Mutations in a minibinder designed against a bacterial GIY-YIG domain-containing protein

The target was a bacterial GIY-YIG domain-containing protein, with the sequence MATNFYYVYALKDPRRSPAIPFYIGKGTGSRAFDHLIKPDNTEKYKRIKEIESSNSKVIIDILVDDLDESQALKIEAELISAFGTTSTGGILTNAIIPSGLGTNNRKGIIIPQGAIEKAQLGLELLKNSVLELVKANPNGVSNSDVASLLGLRSDYNGNQKDYLSYSILGLLLREKKIKRDKIAGRISHKEI

The starting minibinder had the sequence MKYKMSVRLLEAFYRLFRDTKYSDEEFIEMVKNNPPEEVYEKLVKENPEGAEDFLRFLERIQR

Modelled complex:
Amino acid sequence: MATNFYYVYALKDPRRSPAIPFYIGKGTGSRAFDHLIKPDNTEKYKRIKEIESSNSKVIIDILVDDLDESQALKIEAELISAFGTTSTGGILTNAIIPSGLGTNNRKGIIIPQGAIEKAQLGLELLKNSVLELVKANPNGVSNSDVASLLGLRSDYNGNQKDYLSYSILGLLLREKKIKRDKIAGRISHKEI
Amino acid sequence: MKYKMSVRLLEAFYRLFRDTKYSDEEFIEMVKNNPPEEVYEKLVKENPEGAEDFLRFLERIQR
């Protein structure tokens, strides 16, 4: 059974030359083209209407196809990371807002616009980068390896603690995407 | 969609469609409910200058 029906696409704004991407997505079938006719209250749709009101047509580019869902998710995330979103200082209208941003915030704490999106995108990028390093090294990597090789050290002195990489590895462990082994007294991390 | 159509072919048709009088709704209905040959004929009738670019695009995405 074919599971490779996914593709990754860009919606581009033709009002500049070369056309500027403003949305990255993944889908199957006519998904990329359905945006043209499906109204919603997103910044992506507002941009589509803005382009149309200037007598231009949104450009739809299929960037890569024949993907399974996992491949499409990864490529989508990497592209959104590379271009950034308007909420993170980039150019894409993609929304990266976790569910649960509600009314339970403590009074007096101001959340700047875009801060949650930046935090969630950054977290996904870190997790993906660490996971890729672990996958590429079937003999295992230590926390110190991750921190040094990916430039995630927070302290360059000899007795430093690599808390950032440790926390990212911890998330991947809890999500059961990696496992820990103790080999010759050393703790290492391997893909499950 | 009633007819199988690759996303690359949909993209090629979209490129033809952009320079026609058809609305977005008409384009989506056309690609979902008609065989690709009829979609091509309708689009090229309204955008005959786009036919060469369509063929070049198809050649580029074939292996």
């Amino acid at each position: 059974m074919a599971t490779n029906f996914y593709y990754v696409y860009a919606l581009k704004d033709p009002r500049r030359s070369p056309a500027i991407p403003f949305y990255i997505g993944k889908g199957t079938g006519s998904r990329a083209f359905d945006h043209l006719i499906k109204p919603d209250n997103t910044e992506k749709y507002k941009r589509i209407k803005e382009i149309e009101s200037s007598n231009s047509k949104v450009i739809i580019d299929i960037l890569v196809d024949d993907l399974d869902e996992s491949q499409a998710l990864k490529i989508e995330a990497e592209l959104i990371s590379a271009f950034g979103t308007t909420s993170t200082g980039g150019i894409l209208t993609n929304a990266i807002i976790p569910s649960g941003l509600g009314t339970n915030n403590r009074k007096g704490i101001i959340i700047p616009q875009g801060a949650i999106e930046k935090a969630q995108l950054g977290l996904e990028l870190l997790k993906n980068s660490v996971l890729e390093l672990v996958k590429a090294n079937p003999n295992g990597v230590s926390n110190s390896d991750v921190a040094s090789l990916l430039g995630l050290r927070s302290d360059y002195n000899g007795n430093q603690k690599d808390y950032l990489s440790y926390s990212i590895l911890g998330l991947l462990l809890r999500e059961k995407k990696i496992k820990r082994d103790k080999i010759a007294g050393r703790i290492s991390h391997k893909e499950i | 969609m009633k007819y199988k159509m690759s996303v690359r072919l949909l993209e090629a048709f979209y490129r033809l469609f952009r320079d026609t009088k058809y609305s977005d709704e008409e384009f989506i209905e056309m690609v979902k409910n008609n065989p690709p040959e009829e979609v091509y004929e309708k689009l090229v009738k309204e955008n005959p200058e786009g036919a060469e670019d369509f063929l070049r695009f198809l050649e580029r995405i074939q292996r």

All structures and binding changes described here were computational predictions, not experimental observations.

The first trial gave the binder methionine in place of Val7, alanine in place of Arg8, glutamate in place of Tyr14 and valine in place of Asp24. This variant was predicted to bind far more weakly than the starting design, which remained the incumbent. It could not be positioned reliably on the target. Tyr14, on the binder's first helix, had packed against target Phe33, Leu36, Val58, Ile59 and Ile60, a greasy patch likely to suit glutamate poorly. However, the salt bridges from Arg8 to target Asp65 and from Asp24 to target Lys57 were removed too.

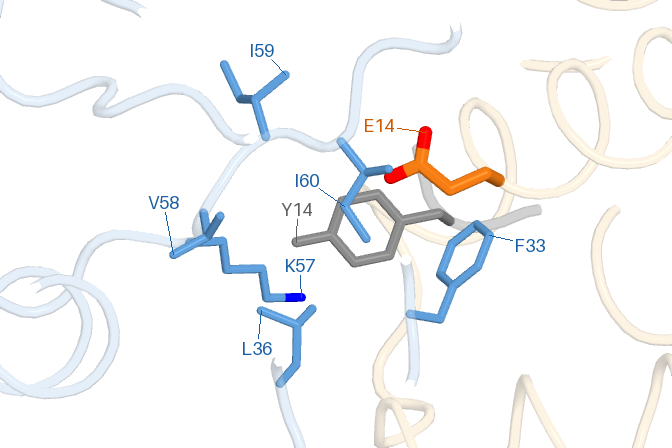
Glutamate (orange) in place of binder Tyr14 (gray), with target residues in blue, including Phe33, Leu36 and Val58. Here and below, any dashes link polar atoms that lie close in one sampled model; the text goes by what most predictions agree on, which may be fewer bonds.

The second trial put leucine in place of binder Arg8. Predicted binding deteriorated sharply, and no dependable complex emerged. Arg8 had packed against target Ile62 and Asp65, hydrogen-bonded to the Ile62 backbone and paired its charge with Asp65. A leucine side chain can supply neither polar interaction, which probably explained the loss.

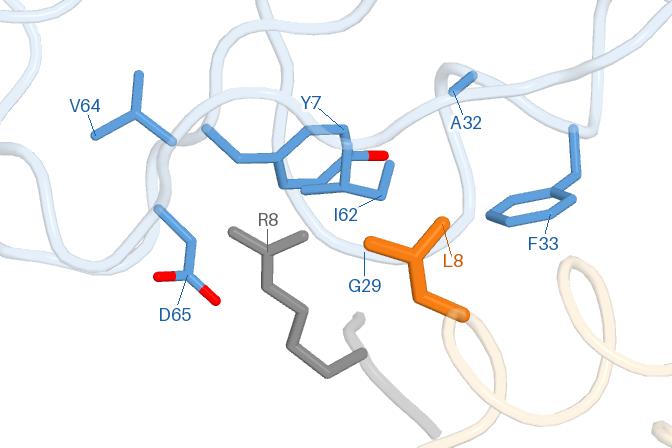
Leucine in place of binder Arg8, overlaid on the incumbent near target Ile62 and Asp65.

The third trial introduced methionine in place of Arg8, tyrosine in place of Glu11, aspartate in place of Phe17 and histidine in place of Phe27. The modelled interface became far weaker, with no trustworthy arrangement of the chains. Glu11 had rested on target Ile62 and Phe17 on target Lys57, while Phe27 only grazed target Phe33. Losing the charge of Arg8 may have been enough, although the other mutations could have contributed.

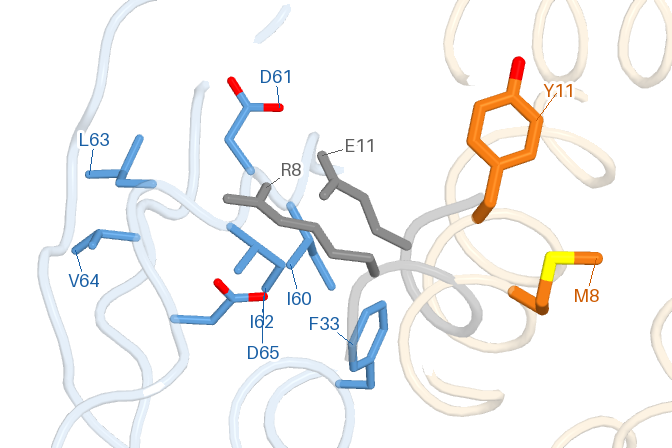
Tyrosine in place of binder Glu11 and methionine in place of Arg8, overlaid near target Asp61, Ile62 and Asp65.

In the fourth trial, the binder received glutamate in place of Val7. The variant was predicted to be a far weaker binder than the incumbent, and its placement was uncertain. Val7 had packed against target Tyr7, Ile62 and Asp65. A carboxylate there would plausibly be both shielded from water and repelled by Asp65.

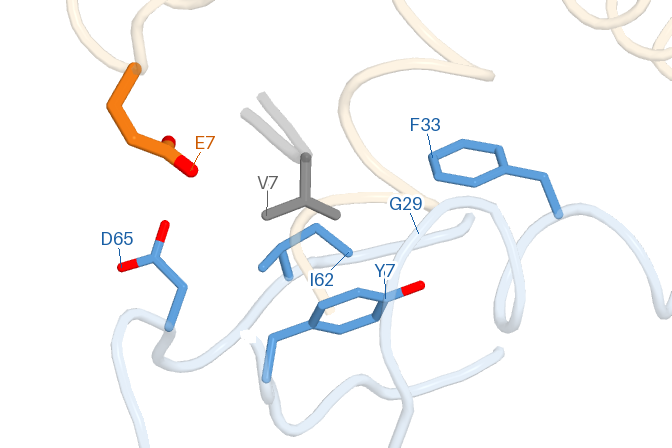
Glutamate in place of binder Val7, overlaid near target Tyr7, Ile62 and Asp65.

The fifth trial combined phenylalanine in place of Tyr14, leucine in place of Phe17 and phenylalanine in place of Arg18. Computed binding fell steeply, leaving no credible complex. Phenylalanine kept the ring of Tyr14 but lacked the hydroxyl for its hydrogen bond to the target Val58 backbone. That bond may have mattered, but Phe17 and Arg18, both lying against target Lys57, changed at the same time.

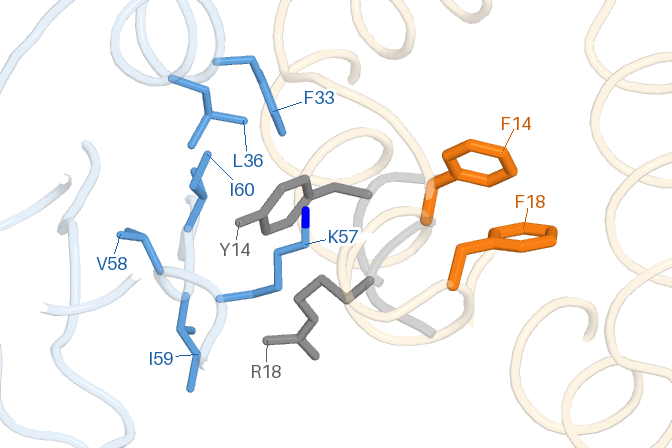
Phenylalanines in place of binder Tyr14 and Arg18, overlaid near target Phe33, Lys57 and Val58.

The sixth trial brought glutamate in place of Arg8, aspartate in place of Glu11, phenylalanine in place of Glu25 and methionine in place of Arg63. The interface was predicted to become far weaker, and its geometry was unresolved. Glu25 had packed on target Ile37, and Arg63 had only brushed target Asp66. Charge reversal at position 8 was the likeliest liability, since it would set an acid against target Asp65.

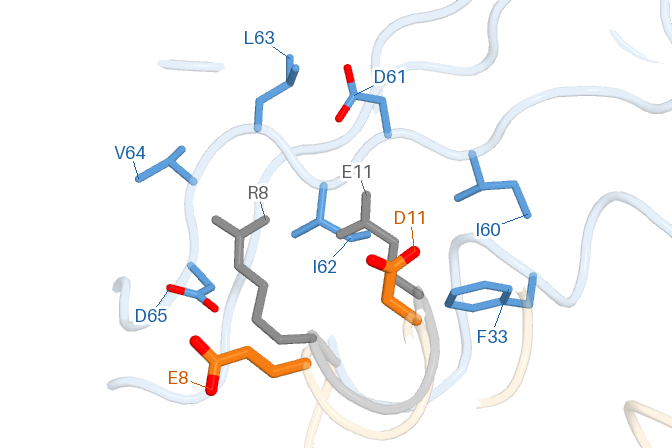
Aspartate in place of binder Glu11 and glutamate in place of Arg8, near target Asp61, Ile62 and Asp65.

The seventh trial placed tyrosine in place of Phe57, on the binder's fourth helix. This variant was a stronger predicted binder and became the incumbent. Neither ring made steady contact with the target. Elsewhere, Leu10 gained packing on target Ser30, while Val7 lost contact with target Asp65 and Tyr14 with target Ile59. These shifts did not clearly explain the gain.

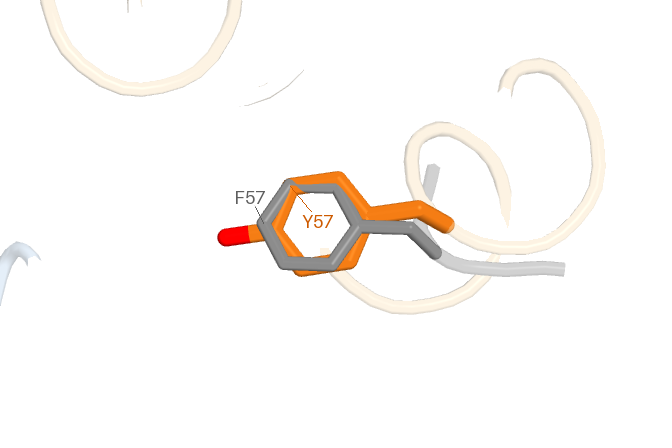
Tyrosine in place of binder Phe57, with no target residue close enough to be drawn.

The eighth trial used tryptophan in place of Tyr14, lysine in place of Arg18, histidine in place of Phe27 and lysine in place of Arg63. Modelled binding deteriorated greatly, and the binder had no settled position. Both lysines preserved charge, and positions 27 and 63 had made little or no contact. Suspicion therefore fell mainly on tryptophan, which is bulkier than tyrosine and unlikely to reproduce its bond to target Val58.

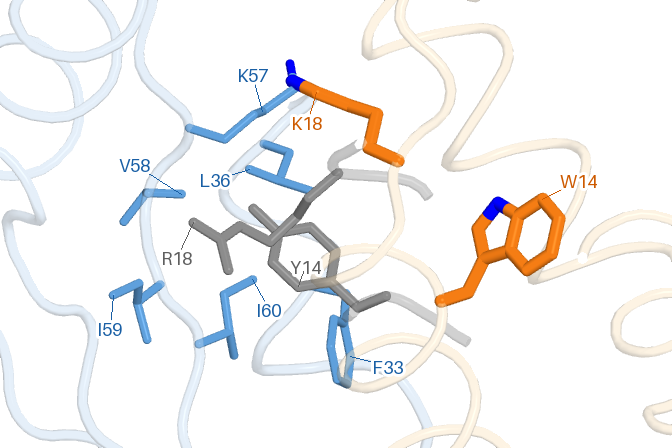
Tryptophan in place of binder Tyr14 and lysine in place of Arg18, overlaid near target Phe33, Lys57 and Val58.

The ninth trial joined valine in place of Glu11, leucine in place of Tyr14, lysine in place of Glu25 and histidine in place of Lys32. The computed interface became far weaker, without a reliable binding mode. In the incumbent, Glu11 and Tyr14 hydrogen-bonded to the backbone of target Ile62 and Val58, respectively, and Lys32 paired with target Asp34. The aliphatic replacements could not make such bonds, and the mostly neutral histidine was a poor partner for aspartate.

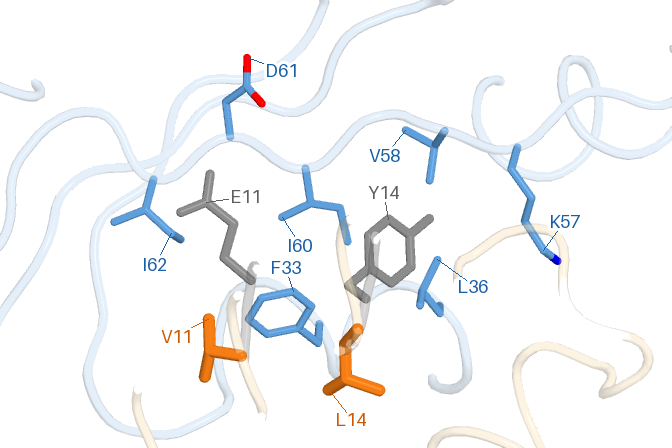
Leucine in place of binder Tyr14 and valine in place of Glu11, overlaid near target Phe33, Val58 and Ile62.

The tenth trial comprised asparagine in place of Met1, serine in place of Val7, methionine in place of Tyr14 and leucine in place of Arg18. The variant was expected to bind far more weakly than the incumbent and could not be placed with confidence. Met1 had been peripheral, skimming target Ser30. Serine offered less nonpolar surface to target Tyr7 and Ile62, and methionine lacked the ring and hydroxyl of Tyr14, so either could have been costly.

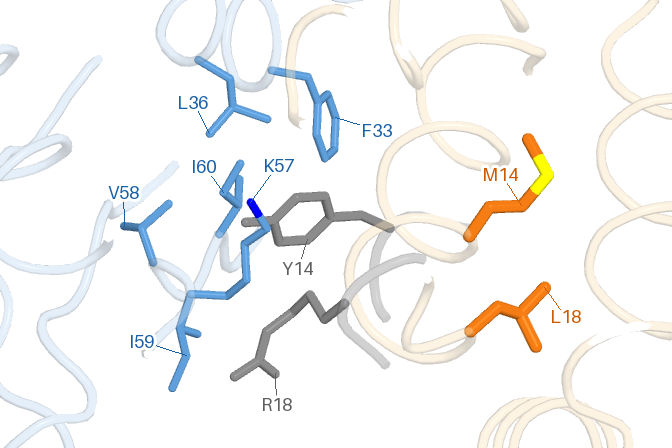
Methionine in place of binder Tyr14 and leucine in place of Arg18, overlaid near target Phe33, Lys57 and Val58.

The eleventh trial set arginine in place of Glu11, asparagine in place of Tyr14 and tyrosine in place of Lys32. Predicted binding dropped markedly, and no convincing complex formed. Arginine might have relieved the repulsion between Glu11 and target Asp61. Any such benefit was apparently outweighed, perhaps by a small polar residue facing the target's hydrophobic patch or by loss of the charge opposite target Asp34.

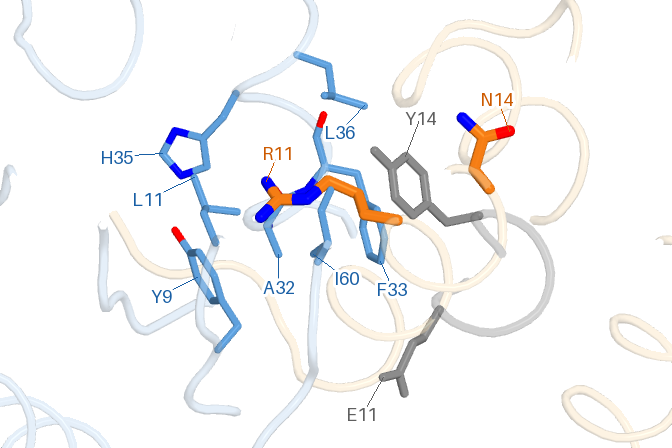
Asparagine in place of binder Tyr14 and arginine in place of Glu11, overlaid near target Phe33, Leu36 and Ile60.

The twelfth trial introduced lysine in place of Arg8, glutamate in place of Tyr14 and valine in place of Glu25. The interface became far weaker in the prediction, although its contacts could be traced. Lys8 packed on target Asp65 without the salt bridge or the contacts with target Ile62, suggesting that positive charge alone was insufficient. Glu14 retained only target Phe33, while Val25 still met target Ile37. Nearby, Glu11 lost its bond to the target Ile62 backbone, Arg15 its salt bridge with target Asp61, and Phe17 its packing on target Lys57. Arg18 now lay close to the like charge of that lysine.

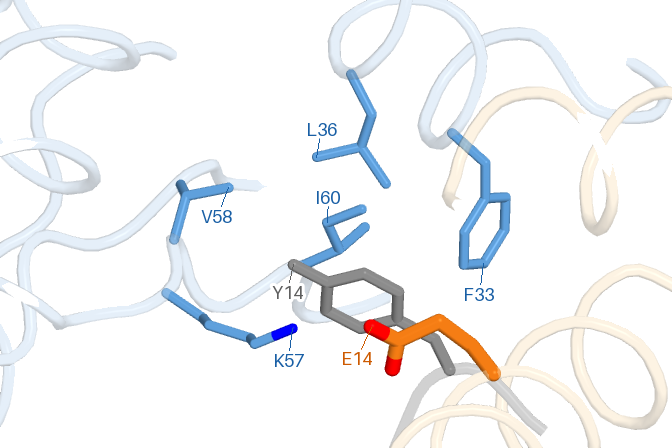
Glutamate in place of binder Tyr14, near target Phe33, Leu36, Val58 and Ile60.

The thirteenth trial gave the binder glutamate in place of Arg15, glutamine in place of Asp24 and valine in place of Ile28. This was a far weaker predicted binder than the incumbent, with no dependable placement. Glutamate would turn the attraction between Arg15 and target Asp61 into repulsion. On the binder's second helix, glutamine removed the charge paired with target Lys57, and valine shortened a side chain packed against target Phe33 and Ile37. These effects could not be separated.

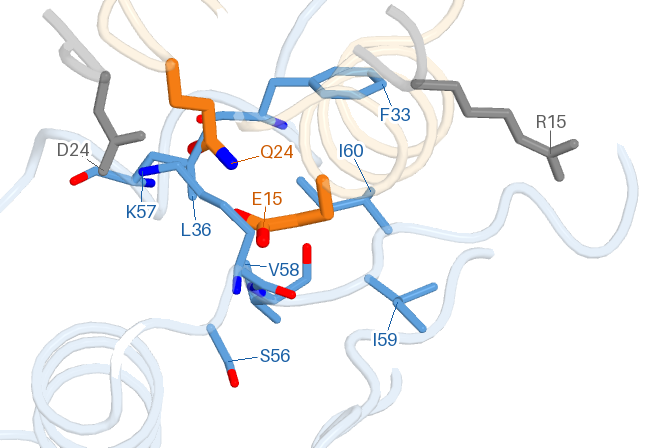
Glutamine in place of binder Asp24 and glutamate in place of Arg15, overlaid near target Leu36, Lys57 and Ile59.

The fourteenth trial combined asparagine in place of Asp24, arginine in place of Lys32 and lysine in place of Ala51. Predicted binding improved, and the variant became the incumbent. Asp24 had paired with target Lys57 but also sat near the like charge of target Glu52. Asn24 gave up the salt bridge, kept its packing on target Leu36 and hydrogen-bonded to Glu52, plausibly a favorable exchange. Arg32 preserved the salt bridge to target Asp34, Lys51 made no steady contact, and Arg18 gained a bond to the target Val58 backbone. No single mutation could be credited.

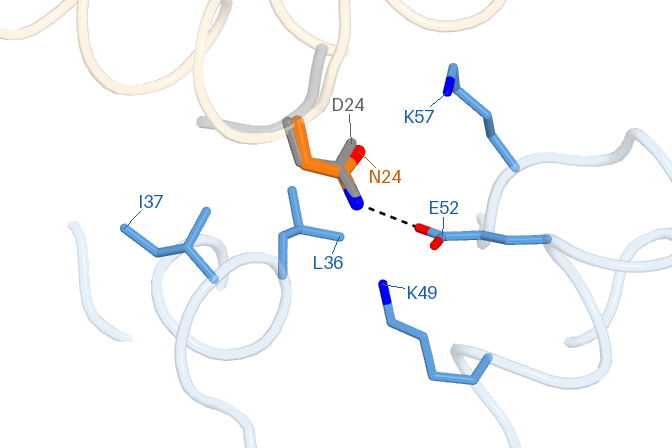
Asparagine in place of binder Asp24, near target Leu36, Glu52 and Lys57.

The fifteenth trial put isoleucine in place of Leu10, tryptophan in place of Phe17 and alanine in place of Lys45. The modelled interface became weaker, so the incumbent stood. Ile10 still packed on target Ser30 and Phe33, Trp17 still lay on target Lys57, and position 45 stayed clear of the target. Asn24 gained a bond to the target Leu36 backbone, but Arg18 lost its bonds to the backbone of target Lys57 and Val58. The larger neighboring ring may have displaced it.

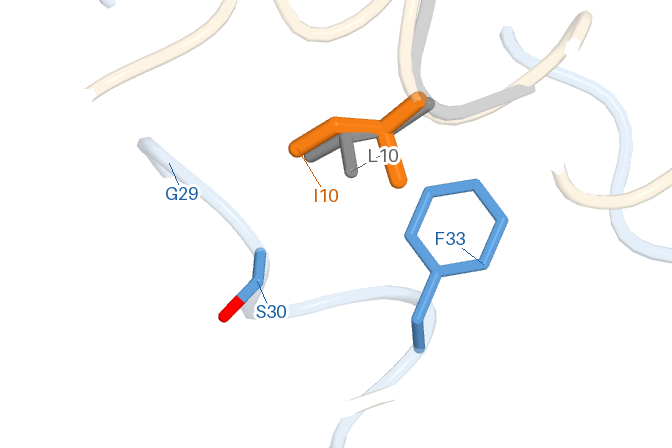
Isoleucine in place of binder Leu10, near target Gly29, Ser30 and Phe33.

The sixteenth trial used isoleucine in place of Val7, leucine in place of Glu11 and aspartate in place of the binder's Asn34. The variant was predicted to bind far more weakly than the incumbent, and its position was uncertain. Asn34 lay in a loop without steady target contact. Isoleucine may have crowded target Tyr7 and Ile62, while leucine forfeited the bond from Glu11 to the Ile62 backbone.

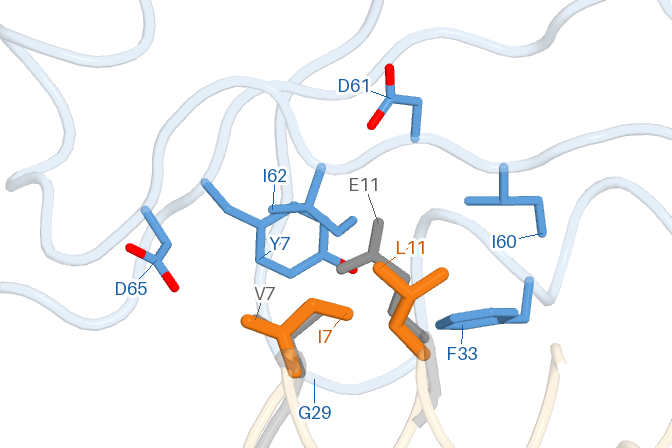
Isoleucine in place of binder Val7 and leucine in place of Glu11, overlaid near target Tyr7, Asp61 and Ile62.

The seventeenth trial brought tyrosine in place of Phe17, methionine in place of Ile28, lysine in place of Arg32 and phenylalanine in place of Tyr40. Computed binding improved, and these mutations were carried forward. Tyr17 kept the packing on target Lys57 and added a hydrogen bond to it, while Met28 maintained contact with target Phe33 and Ile37. The restored Lys32 made only glancing contacts, without the salt bridge to target Asp34, and Phe40 had no steady contact. The new hydrogen bond was a plausible contributor but was not tested alone.

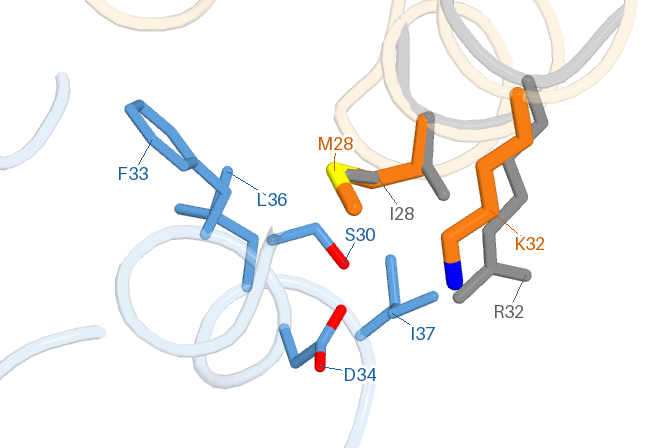
Methionine in place of binder Ile28 and lysine in place of Arg32, near target Phe33, Asp34 and Ile37.

This design was the best overall, with a confidently modelled interface and far stronger predicted binding than the start. It carried the new residues Tyr17, Asn24, Met28, Phe40, Lys51 and Tyr57 in the sequence MKYKMSVRLLEAFYRLYRDTKYSNEEFMEMVKNNPPEEVFEKLVKENPEGKEDFLRYLERIQR

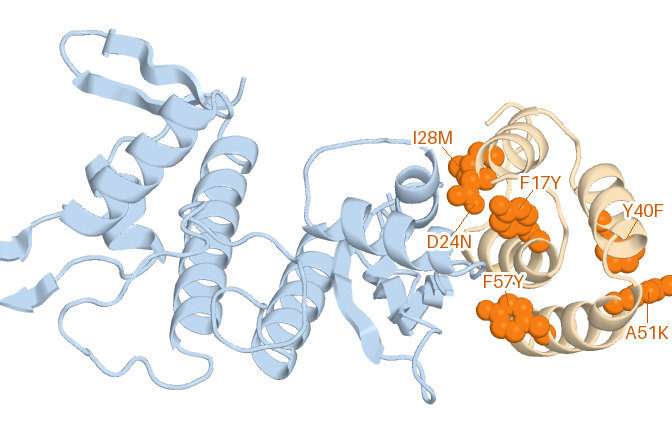
The final complex, with the target pale blue, the binder pale orange and side chains differing from the start as orange spheres.

The predictions favored a binder that covered the target's hydrophobic surface while hydrogen-bonding to its exposed backbone. The clearest preferences, each supported by a single mutation, were valine over an acid at binder position 7, against target Tyr7 and Ile62, and arginine over leucine at position 8, reaching target Asp65 and the Ile62 backbone. Tyr14 appeared central, with its ring on target Phe33, Leu36, Val58 and Ile60 and its hydroxyl at the Val58 backbone. Every variant replacing it fared far worse, though always with other mutations present.

Around this core, the favored design kept Glu11 and Arg18 bonded to the target backbone, nonpolar Leu10 and Met28 against target Phe33, Tyr17 on target Lys57 and a neutral amide, Asn24, beside target Glu52. The salt bridge to target Asp34 appeared dispensable. The predictions argued against placing acids opposite target Asp65 or the hydrophobic patch, and against exchanging backbone-bonding side chains for purely hydrophobic ones.